Editing a nanobody against a flavodoxin

A surface that mixes charged side chains with aromatic and aliphatic ones poses two chemical problems at once. A binder has to cover the nonpolar parts closely, and it has to offer partners to the polar groups that it takes away from water. The site considered here is such a surface, formed by helices and loops of a flavodoxin from the unclassified Parcubacteria group.

Target sequence: MKKGIIIYMSKYGSTKQYADWLSEDTYFKAVDANDPEVLVDLKNAEMVIFGGWFRAGKPTIASWIKKHWPDIQGKKVILYSTGGSMPEEQERQRGFVAAFPDESMRNIIHYFPVGGRVDISRAKFFDRLVLKIVMMVKFKDPEERKRRMEGVQDHVNRKYLDPILKAIKELWEK

The binder is a nanobody of 114 residues, numbered sequentially along the chain rather than by an antibody scheme.

Starting sequence: QVQLVESGGGLVQAGGSLRLSCAASGSISDYLTAGWYRQAPGKQRELVAAIIGSDSIKYADSVKGRFTLSRDNAKNTVYLQMNSLKPEDTAVYYCNVNGGSKYWGQGTQVTVSS

Backbone model:
């Protein structure tokens, strides 16, 4: 009997929210990457779905994947990432390539950027400073920049799972 | 867009059997999962049984050994054979497919009398 697992690394909750939705839709167990039993669960699965959030131009779970690559490389592998940027932006794909410069890893990992949630009003000081600089580059209207820095940016949407579920089915049948 | 039509529900005495059918207007094999959920009055809808992919089946613990899920891809139909029925199995049973899009049937009532 084939088994799948979802392994996520979450800071703001949206990565876990997608993991929980995926668990509901696939019946795969969802496990935090810091769970002490995660490697046992990983070794027992034929498919793994990784979830991380996008920070500093890369998905946060990338280092974890590379560290445990010998246990991962023989499996069907999906990676999704949340983040403050829209999933259609080129920085997401550039970040995936930068996180996994080894083409053999990229050929195994099926990457899906998704929309995320960030409460900028509660971000740490240095994260807010970086975001302020990014907002000045992206948005020329000072009032629009101010509004975006004072609120929640919420682009979480279950629709982003649709291509992931299709990929799971296609990979599951191979 | 797929439409799902359930049949086979009804009233049965405890210990009896029923077979539920779910006929789909399109190909069920195009979806990641196909199966059955149920909802008793005042309770949340819960999974009963689902096929994942081509041959993986998950059952709720409460129905293992009593219920059997099967699929006929040529007929685009999912079946739930329910044996050794208990009053606790009384619920509306819903057919579901999922795999990017979700579709639900209208439900069929199963009532198990003591």
């Amino acid at each position: 009997m084939k088994k799948g697992i979802i392994i996520y690394m979450s800071k703001y909750g949206s990565t876990k929210q997608y993991a929980d939705w995926l668990s509901e839709d696939t019946y795969f167990k969802a496990v935090d990457a810091n769970d002490p039993e995660v490697l046992v669960d990983l070794k027992n699965a034929e498919m793994v779905i990784f979830g991380g959030w996008f920070r500093a131009g890369k998905p946060t779970i990338a280092s974890w994947i590379k560290k445990h690559w010998p246990d991962i490389q023989g499996k069907k592998v999906i990676l999704y990432s949340t983040g403050g940027s829209m999933p259609e932006e080129q920085e997401r794909q550039r970040g995936f390539v930068a996180a996994f410069p080894d083409e053999s890893m990229r050929n195994i990992i099926h990457y899906f950027p998704v929309g995320g949630r960030v409460d900028i009003s509660r971000a740490k000081f240095f994260d807010r400073l970086v975001l302020k600089i990014v907002m000045m580059v992206k948005f020329k209207d000072p009032e629009e920049r101010k509004r975006r820095m004072e609120g929640v940016q919420d682009h979480v949407n279950r629709k982003y799972l649709d291509p992931i579920l299709k990929a799971i089915k296609e990979l599951w049948e191979k | 867009q797929v439409q799902l039509v359930e049949s086979g529900g009804g009233l049965v005495q405890a210990g009896g059997s029923l077979r539920l059918s779910c006929a789909a207007s399109g190909s069920i094999s195009d979806y990641l999962t196909a199966g059955w959920y149920r909802q008793a009055p005042g309770k949340q809808r819960e999974l009963v049984a689902a096929i994942i992919g081509s041959d993986s089946i998950k059952y709720a613990d409460s129905v293992k050994g009593r219920f059997t899920l099967s699929r006929d891809n040529a007929k685009n139909t999912v079946y739930l054979q329910m044996n050794s029925l208990k009053p606790e199995d009384t619920a509306v049973y819903y057919c579901n497919v999922n795999g990017g899009s979700k579709y639900w049937g209208q439900g069929t009532q199963v009532t198990v009398s003591s």

All structures and changes in binding come from computation, not from experiment. In the starting model, binder Thr33, Tyr37, Leu47, Ala50, Ile52 and Lys58 gather around target Tyr27, while binder Ser29 and Leu32 meet target Lys169. Each design is made from, and compared with, the best sequence so far, called the baseline.

The first design combines S54D and S56G in CDR2, where Ser54 grazes target Glu173 and Ser56 lies at the edge of target Met1, Lys2 and Trp172. The pair is predicted to impair binding, and no reliable placement of the nanobody emerges. Aspartate may be repelled by Glu173, or glycine may loosen the loop, but the two effects cannot be separated.

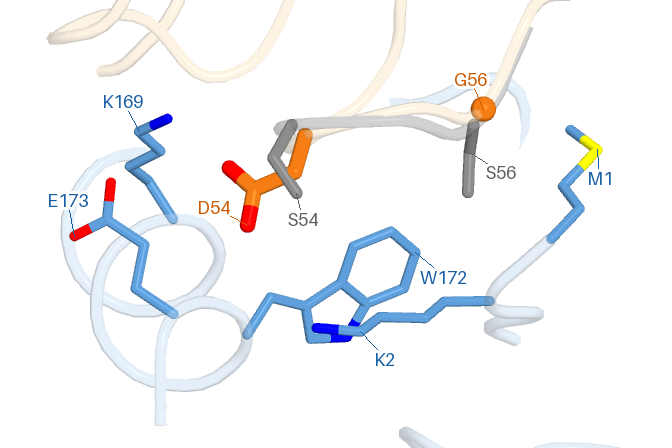
S54D and S56G near target Met1, Lys2, Lys169, Trp172 and Glu173, with old side chains in gray, new ones in orange and target residues in blue. Dashes in these pictures mark polar contacts in a single prediction; a bond that most other predictions lack is treated as absent in the text.

The second design carries S29E in CDR1 and G100N in CDR3. Ser29 makes a backbone hydrogen bond with target Lys169, and Gly100 brushes target Asp162 and Leu165. These edits are predicted to destabilize the complex greatly, leaving its arrangement uncertain. Either could disturb its loop, and no new contacts are available to distinguish them.

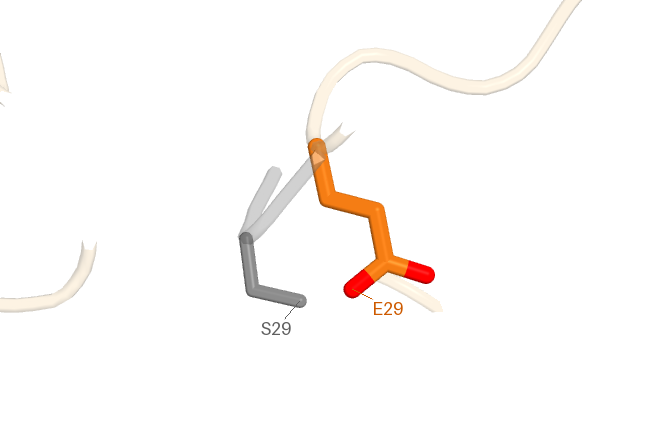
S29E, with no target residue near enough to be drawn.

G99S alone alters a CDR3 glycine that lightly touches target Leu165. It is predicted to impair binding, again without a dependable model of the complex. Even a small side chain may be crowded here, or the loop may need a backbone shape that glycine adopts most easily.

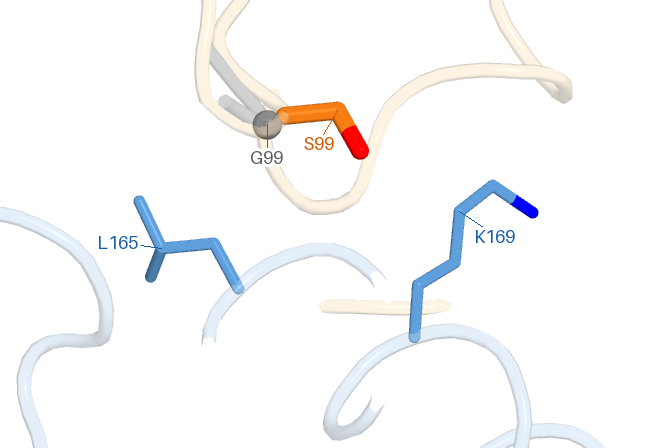
G99S beside target Leu165 and Lys169.

The fourth design joins T33N, S56Q and G99L. Thr33 in CDR1 rests against target Tyr27, while Ser56 and Gly99 make the faint contacts already described. Together the edits are predicted to impair binding severely, and the nanobody finds no clear position. A need for glycine at 99 would fit, though the other edits may contribute.

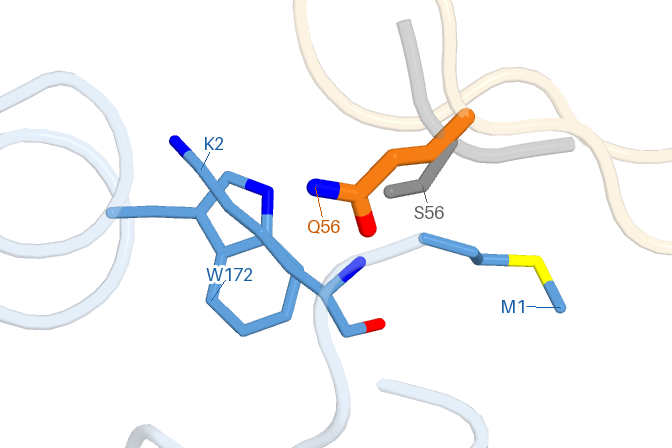
S56Q near target Met1, Lys2 and Trp172, with the variant overlaid on the earlier design's pose.

S56P and G100R next replace the serine bordering target Met1, Lys2 and Trp172 and the glycine bordering target Asp162 and Leu165. This design is predicted to improve binding and becomes the baseline. Arg100 lies against Asp162 and forms a salt bridge with it, whereas Pro56 only skims Met1 and Lys2. Elsewhere, binder Leu32 and Thr33 gain contact with target Thr26, and Tyr37 settles against target Tyr27. Binder Ile52 and Lys58 ease away from Tyr27, and Asn98 loses a hydrogen bond to target Asp25. The new charge pair is a plausible source of the gain, although proline may also help by stiffening CDR2.

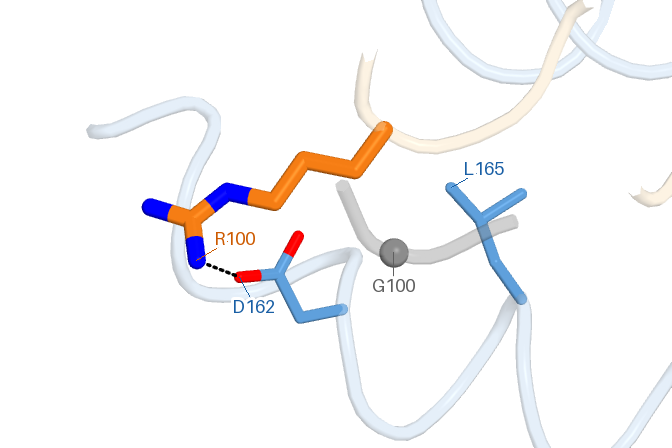
G100R beside target Asp162 and Leu165.

The sixth design makes two CDR1 edits, S29N and T33I. Ser29 holds its backbone hydrogen bond with target Lys169, and Thr33 now hydrogen bonds to the backbone of target Asp25 while touching Thr26 and Tyr27. A large destabilization of the complex is predicted, with no trustworthy binding geometry. Isoleucine is bulkier than threonine and lacks its hydroxyl, which could matter beside a backbone polar group, but the edit at 29 may share responsibility.

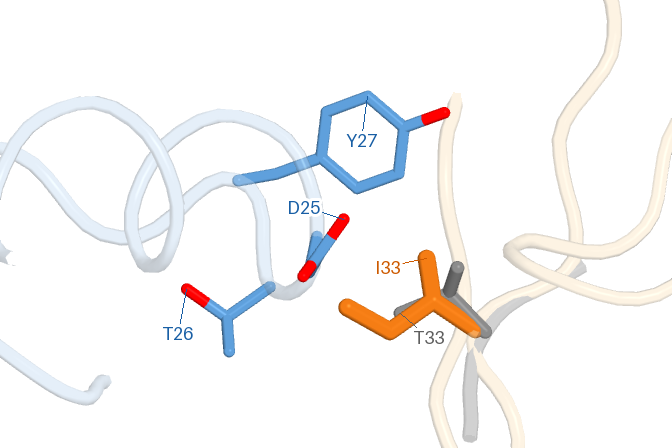
T33I near target Asp25, Thr26 and Tyr27, with the variant superimposed on the earlier design's pose.

L32D, D55S and K58P are then applied together. Leu32 sits against target Thr26, Ile168 and Lys169. Asp55 in CDR2 forms a salt bridge with target Lys2 and both touches and hydrogen bonds to Trp172, while Lys58 just reaches target Met1 and Tyr27. The combination is predicted to impair binding sharply, and its placement is unresolved. Likely costs include a charge on a partly nonpolar patch, a lost salt bridge and a proline that could distort the strand.

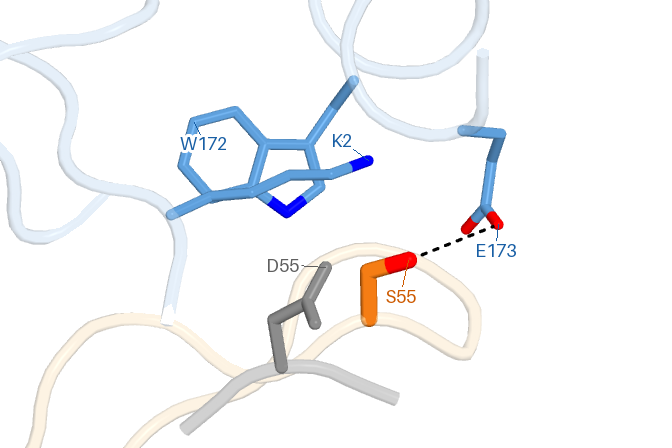
D55S near target Lys2, Trp172 and Glu173.

The eighth design contains only K102R, in CDR3. Lys102 pairs with target Asp25 in the starting model but has no persistent partner in the current baseline. The edit is predicted to stabilize the complex and is carried forward. Arg102 hydrogen bonds to the backbone of target Glu24. Since the charge is unchanged, the gain probably comes from the guanidinium group, which reaches slightly farther and offers more hydrogen bond donors.

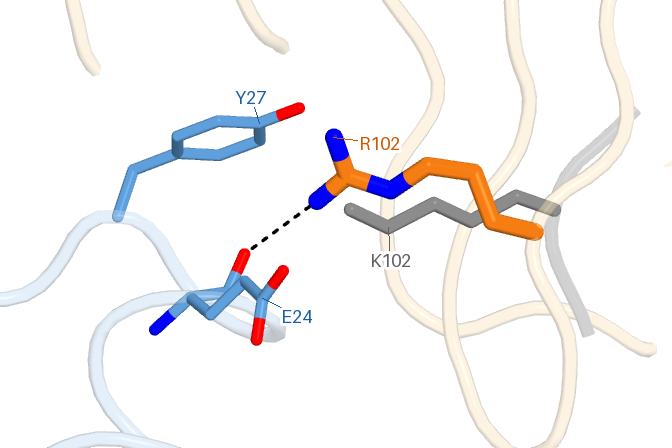
K102R beside target Glu24 and Tyr27.

The ninth design combines L32N, D55F and R102N. Leu32 still covers target Thr26, Ile168 and Lys169, Asp55 engages target Lys2 and Trp172, and Arg102 reaches the target Glu24 backbone. These edits are predicted to destabilize the complex markedly, and no credible arrangement results. Phenylalanine cannot replace the polar bonds of Asp55, and asparagine is probably too polar for 32 and too short for 102, although none is tested alone.

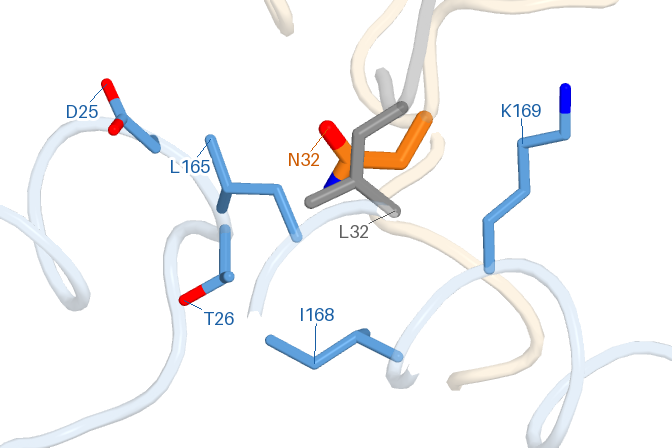
L32N near target Asp25, Thr26, Leu165, Ile168 and Lys169, with the variant overlaid on the earlier design's pose.

K58M, N96Q and G99H alter three marginal contacts: Lys58 with target Met1 and Tyr27, Asn96 in CDR3 with Tyr27, and Gly99 with target Asp25 and Leu165. The design is predicted to impair binding substantially. Gln96 gains a hydrogen bond to Tyr27, Met58 only grazes Met1, and His99 has no lasting partner. Binder Asp30 picks up a salt bridge to target Lys169, and Arg102 leans on target Glu24. However, the Ser29 backbone bond is lost, as is close contact of Leu32 with Thr26 and of Tyr37 with Tyr27. The new polar bonds apparently cannot offset a shifted interface, perhaps another consequence of replacing Gly99.

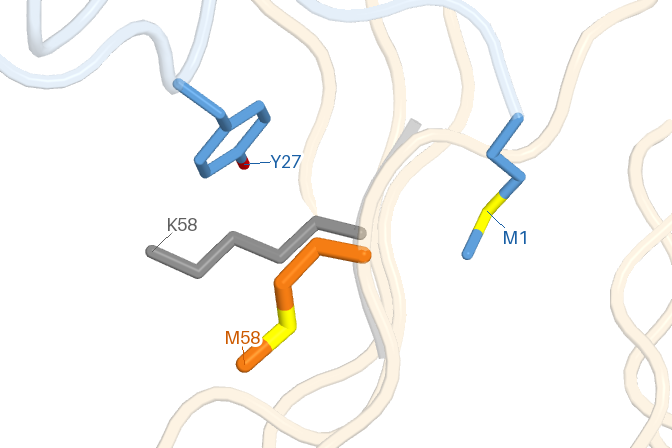
K58M near target Met1 and Tyr27.

Y59F removes the hydroxyl from a CDR2 tyrosine that lies against target Met1. It is predicted to leave binding essentially unchanged, and the baseline stays as it is. Phe59 makes the same contact, which suggests that the ring is sufficient.

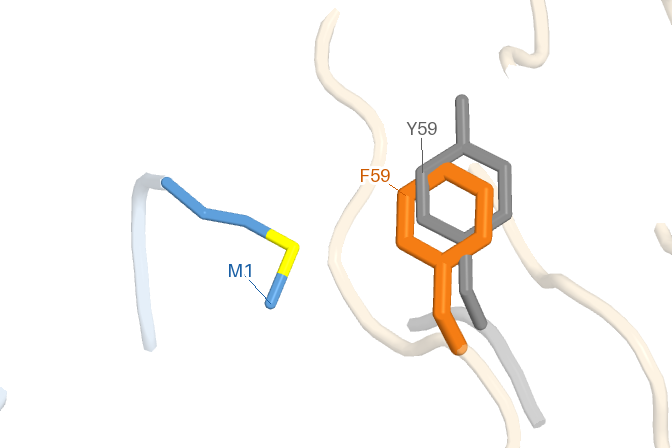
Y59F beside target Met1.

The twelfth design brings together A50L, P56K and R102N. Ala50 in CDR2 abuts target Tyr27, Pro56 brushes target Met1, and Arg102 bonds to the target Glu24 backbone. The set is predicted to destabilize the complex severely, with no well-defined orientation. Leucine may crowd Tyr27, lysine may be repelled by nearby target Lys2, and asparagine gives up the reach of arginine.

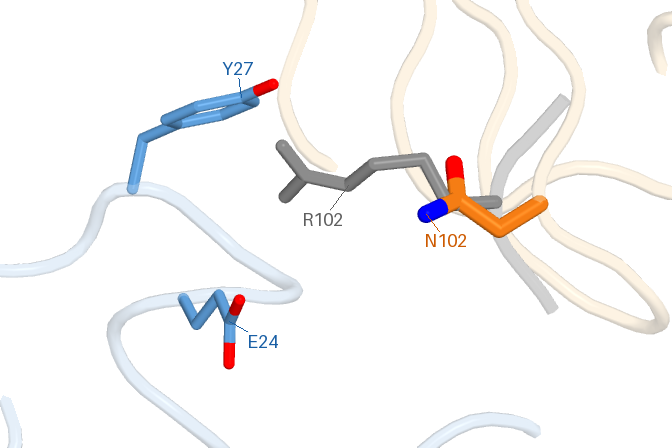
R102N near target Glu24 and Tyr27, with the variant superimposed on the earlier design's pose.

G53S, S54D and Y59F all fall in CDR2. Gly53 and Ser54 make no consistent contact in the baseline, and Tyr59 touches target Met1. This design is predicted to improve binding, and all three edits enter the baseline. Ser53 rests against target Glu173 and hydrogen bonds to it, while Asp54 and Phe59 have no stable partners. Arg102 loses its bond to Glu24 and sits near the like charge of target Arg158. The serine hydroxyl may explain the gain, but it is not isolated. Asp54, also present in the first design, appears tolerable in this setting.

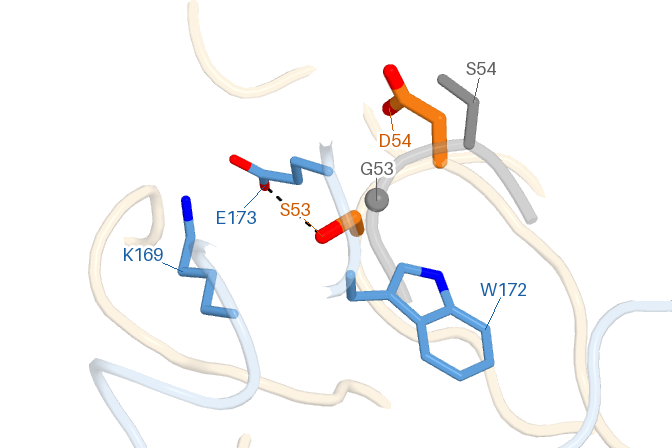
G53S and S54D near target Lys169, Trp172 and Glu173.

N98G removes a CDR3 side chain that now hydrogen bonds to target Tyr27. The edit is predicted to stabilize the complex and is retained. Gly98 makes no regular contact itself, but binder Asp55, Phe59 and Arg100 close against target Lys2, Met1 and Lys159, respectively. Binder Leu32 loses contact with target Ile168, and Thr33 with Asp25 and Thr26. This exchange does not clearly explain the gain, though glycine may let CDR3 settle more comfortably.

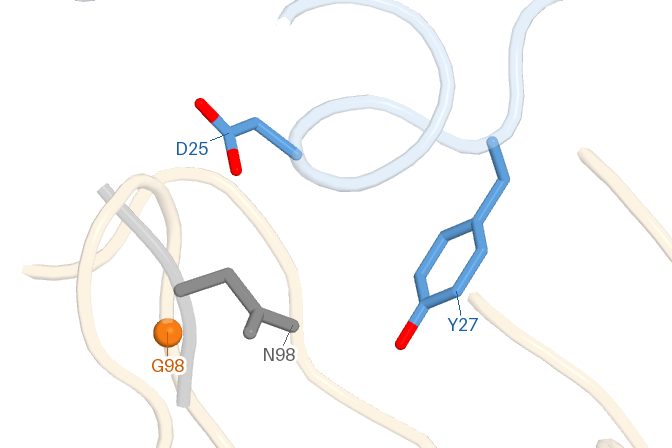
N98G near target Asp25 and Tyr27.

The fifteenth design combines D30E, S53G and N96S. Asp30 in CDR1 skims target Lys169, Ser53 hydrogen bonds to target Glu173, and Asn96 grazes target Tyr27. Binding is predicted to stay about the same, so the edits are not kept. Glu30 and Gly53 only brush Lys169 and Glu173, respectively, and Ser96 has no firm contact. Binder Ile52 gains a backbone hydrogen bond with target Trp172, while Arg102 loses the bonds it makes in the baseline to the Glu24 and Asp25 backbone. Either these changes compensate or the Ser53 bond contributes little.

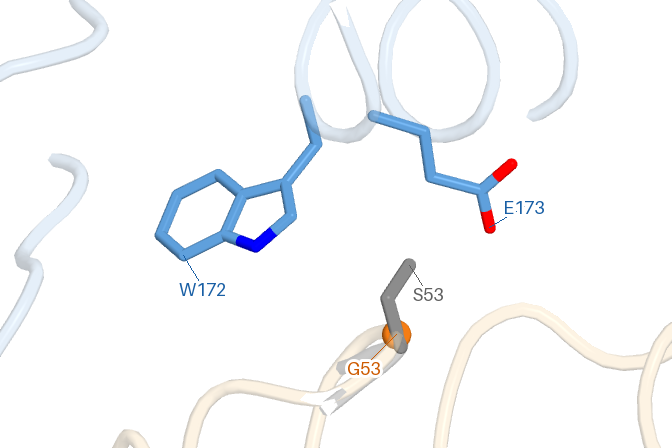
S53G near target Trp172 and Glu173.

The best design overall is therefore the fourteenth, carrying G53S, S54D, S56P, Y59F, N98G, G100R and K102R. It is predicted to bind far better than the starting nanobody, and its interface is modelled with confidence.

Final sequence: QVQLVESGGGLVQAGGSLRLSCAASGSISDYLTAGWYRQAPGKQRELVAAIISDDPIKFADSVKGRFTLSRDNAKNTVYLQMNSLKPEDTAVYYCNVGGRSRYWGQGTQVTVSS

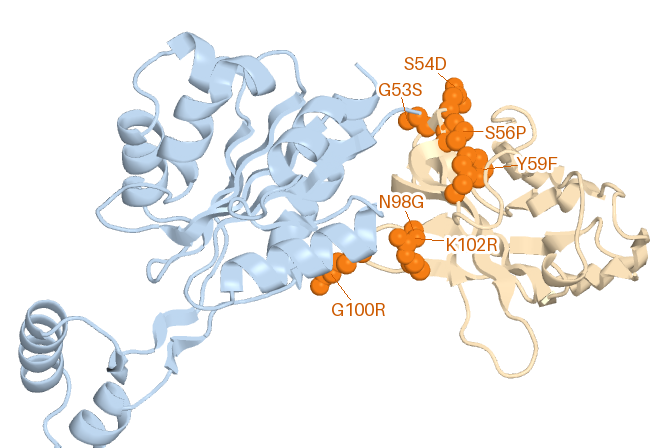
The final complex, with the target in pale blue, the binder in pale orange and side chains that differ from the start as orange spheres.

The predictions favor a binder that encloses target Tyr27 with Thr33, Tyr37, Leu47, Ala50 and Ile57, and that covers target Phe28 and Trp172 with Ile52. On the binder, they also favor Ser29 and a nonpolar residue at 32 beside target Lys169, aspartate at 55 for target Lys2 and Trp172, and either aromatic ring tested at 59 for target Met1. In CDR3 they favor glycine at 98 and 99, arginine at 100 for target Asp162, and arginine at 102 for the Glu24 and Asp25 backbone and for Tyr27. Pro56 and Ser53 belong to favored combinations, with their own contributions uncertain. Replacing Gly99 is the clearest thing to avoid. On evidence from combined edits only, the predictions also argue against polar residues at 32, added bulk at 33 or 50, a short side chain at 102, and replacing Ser29 or Asp55.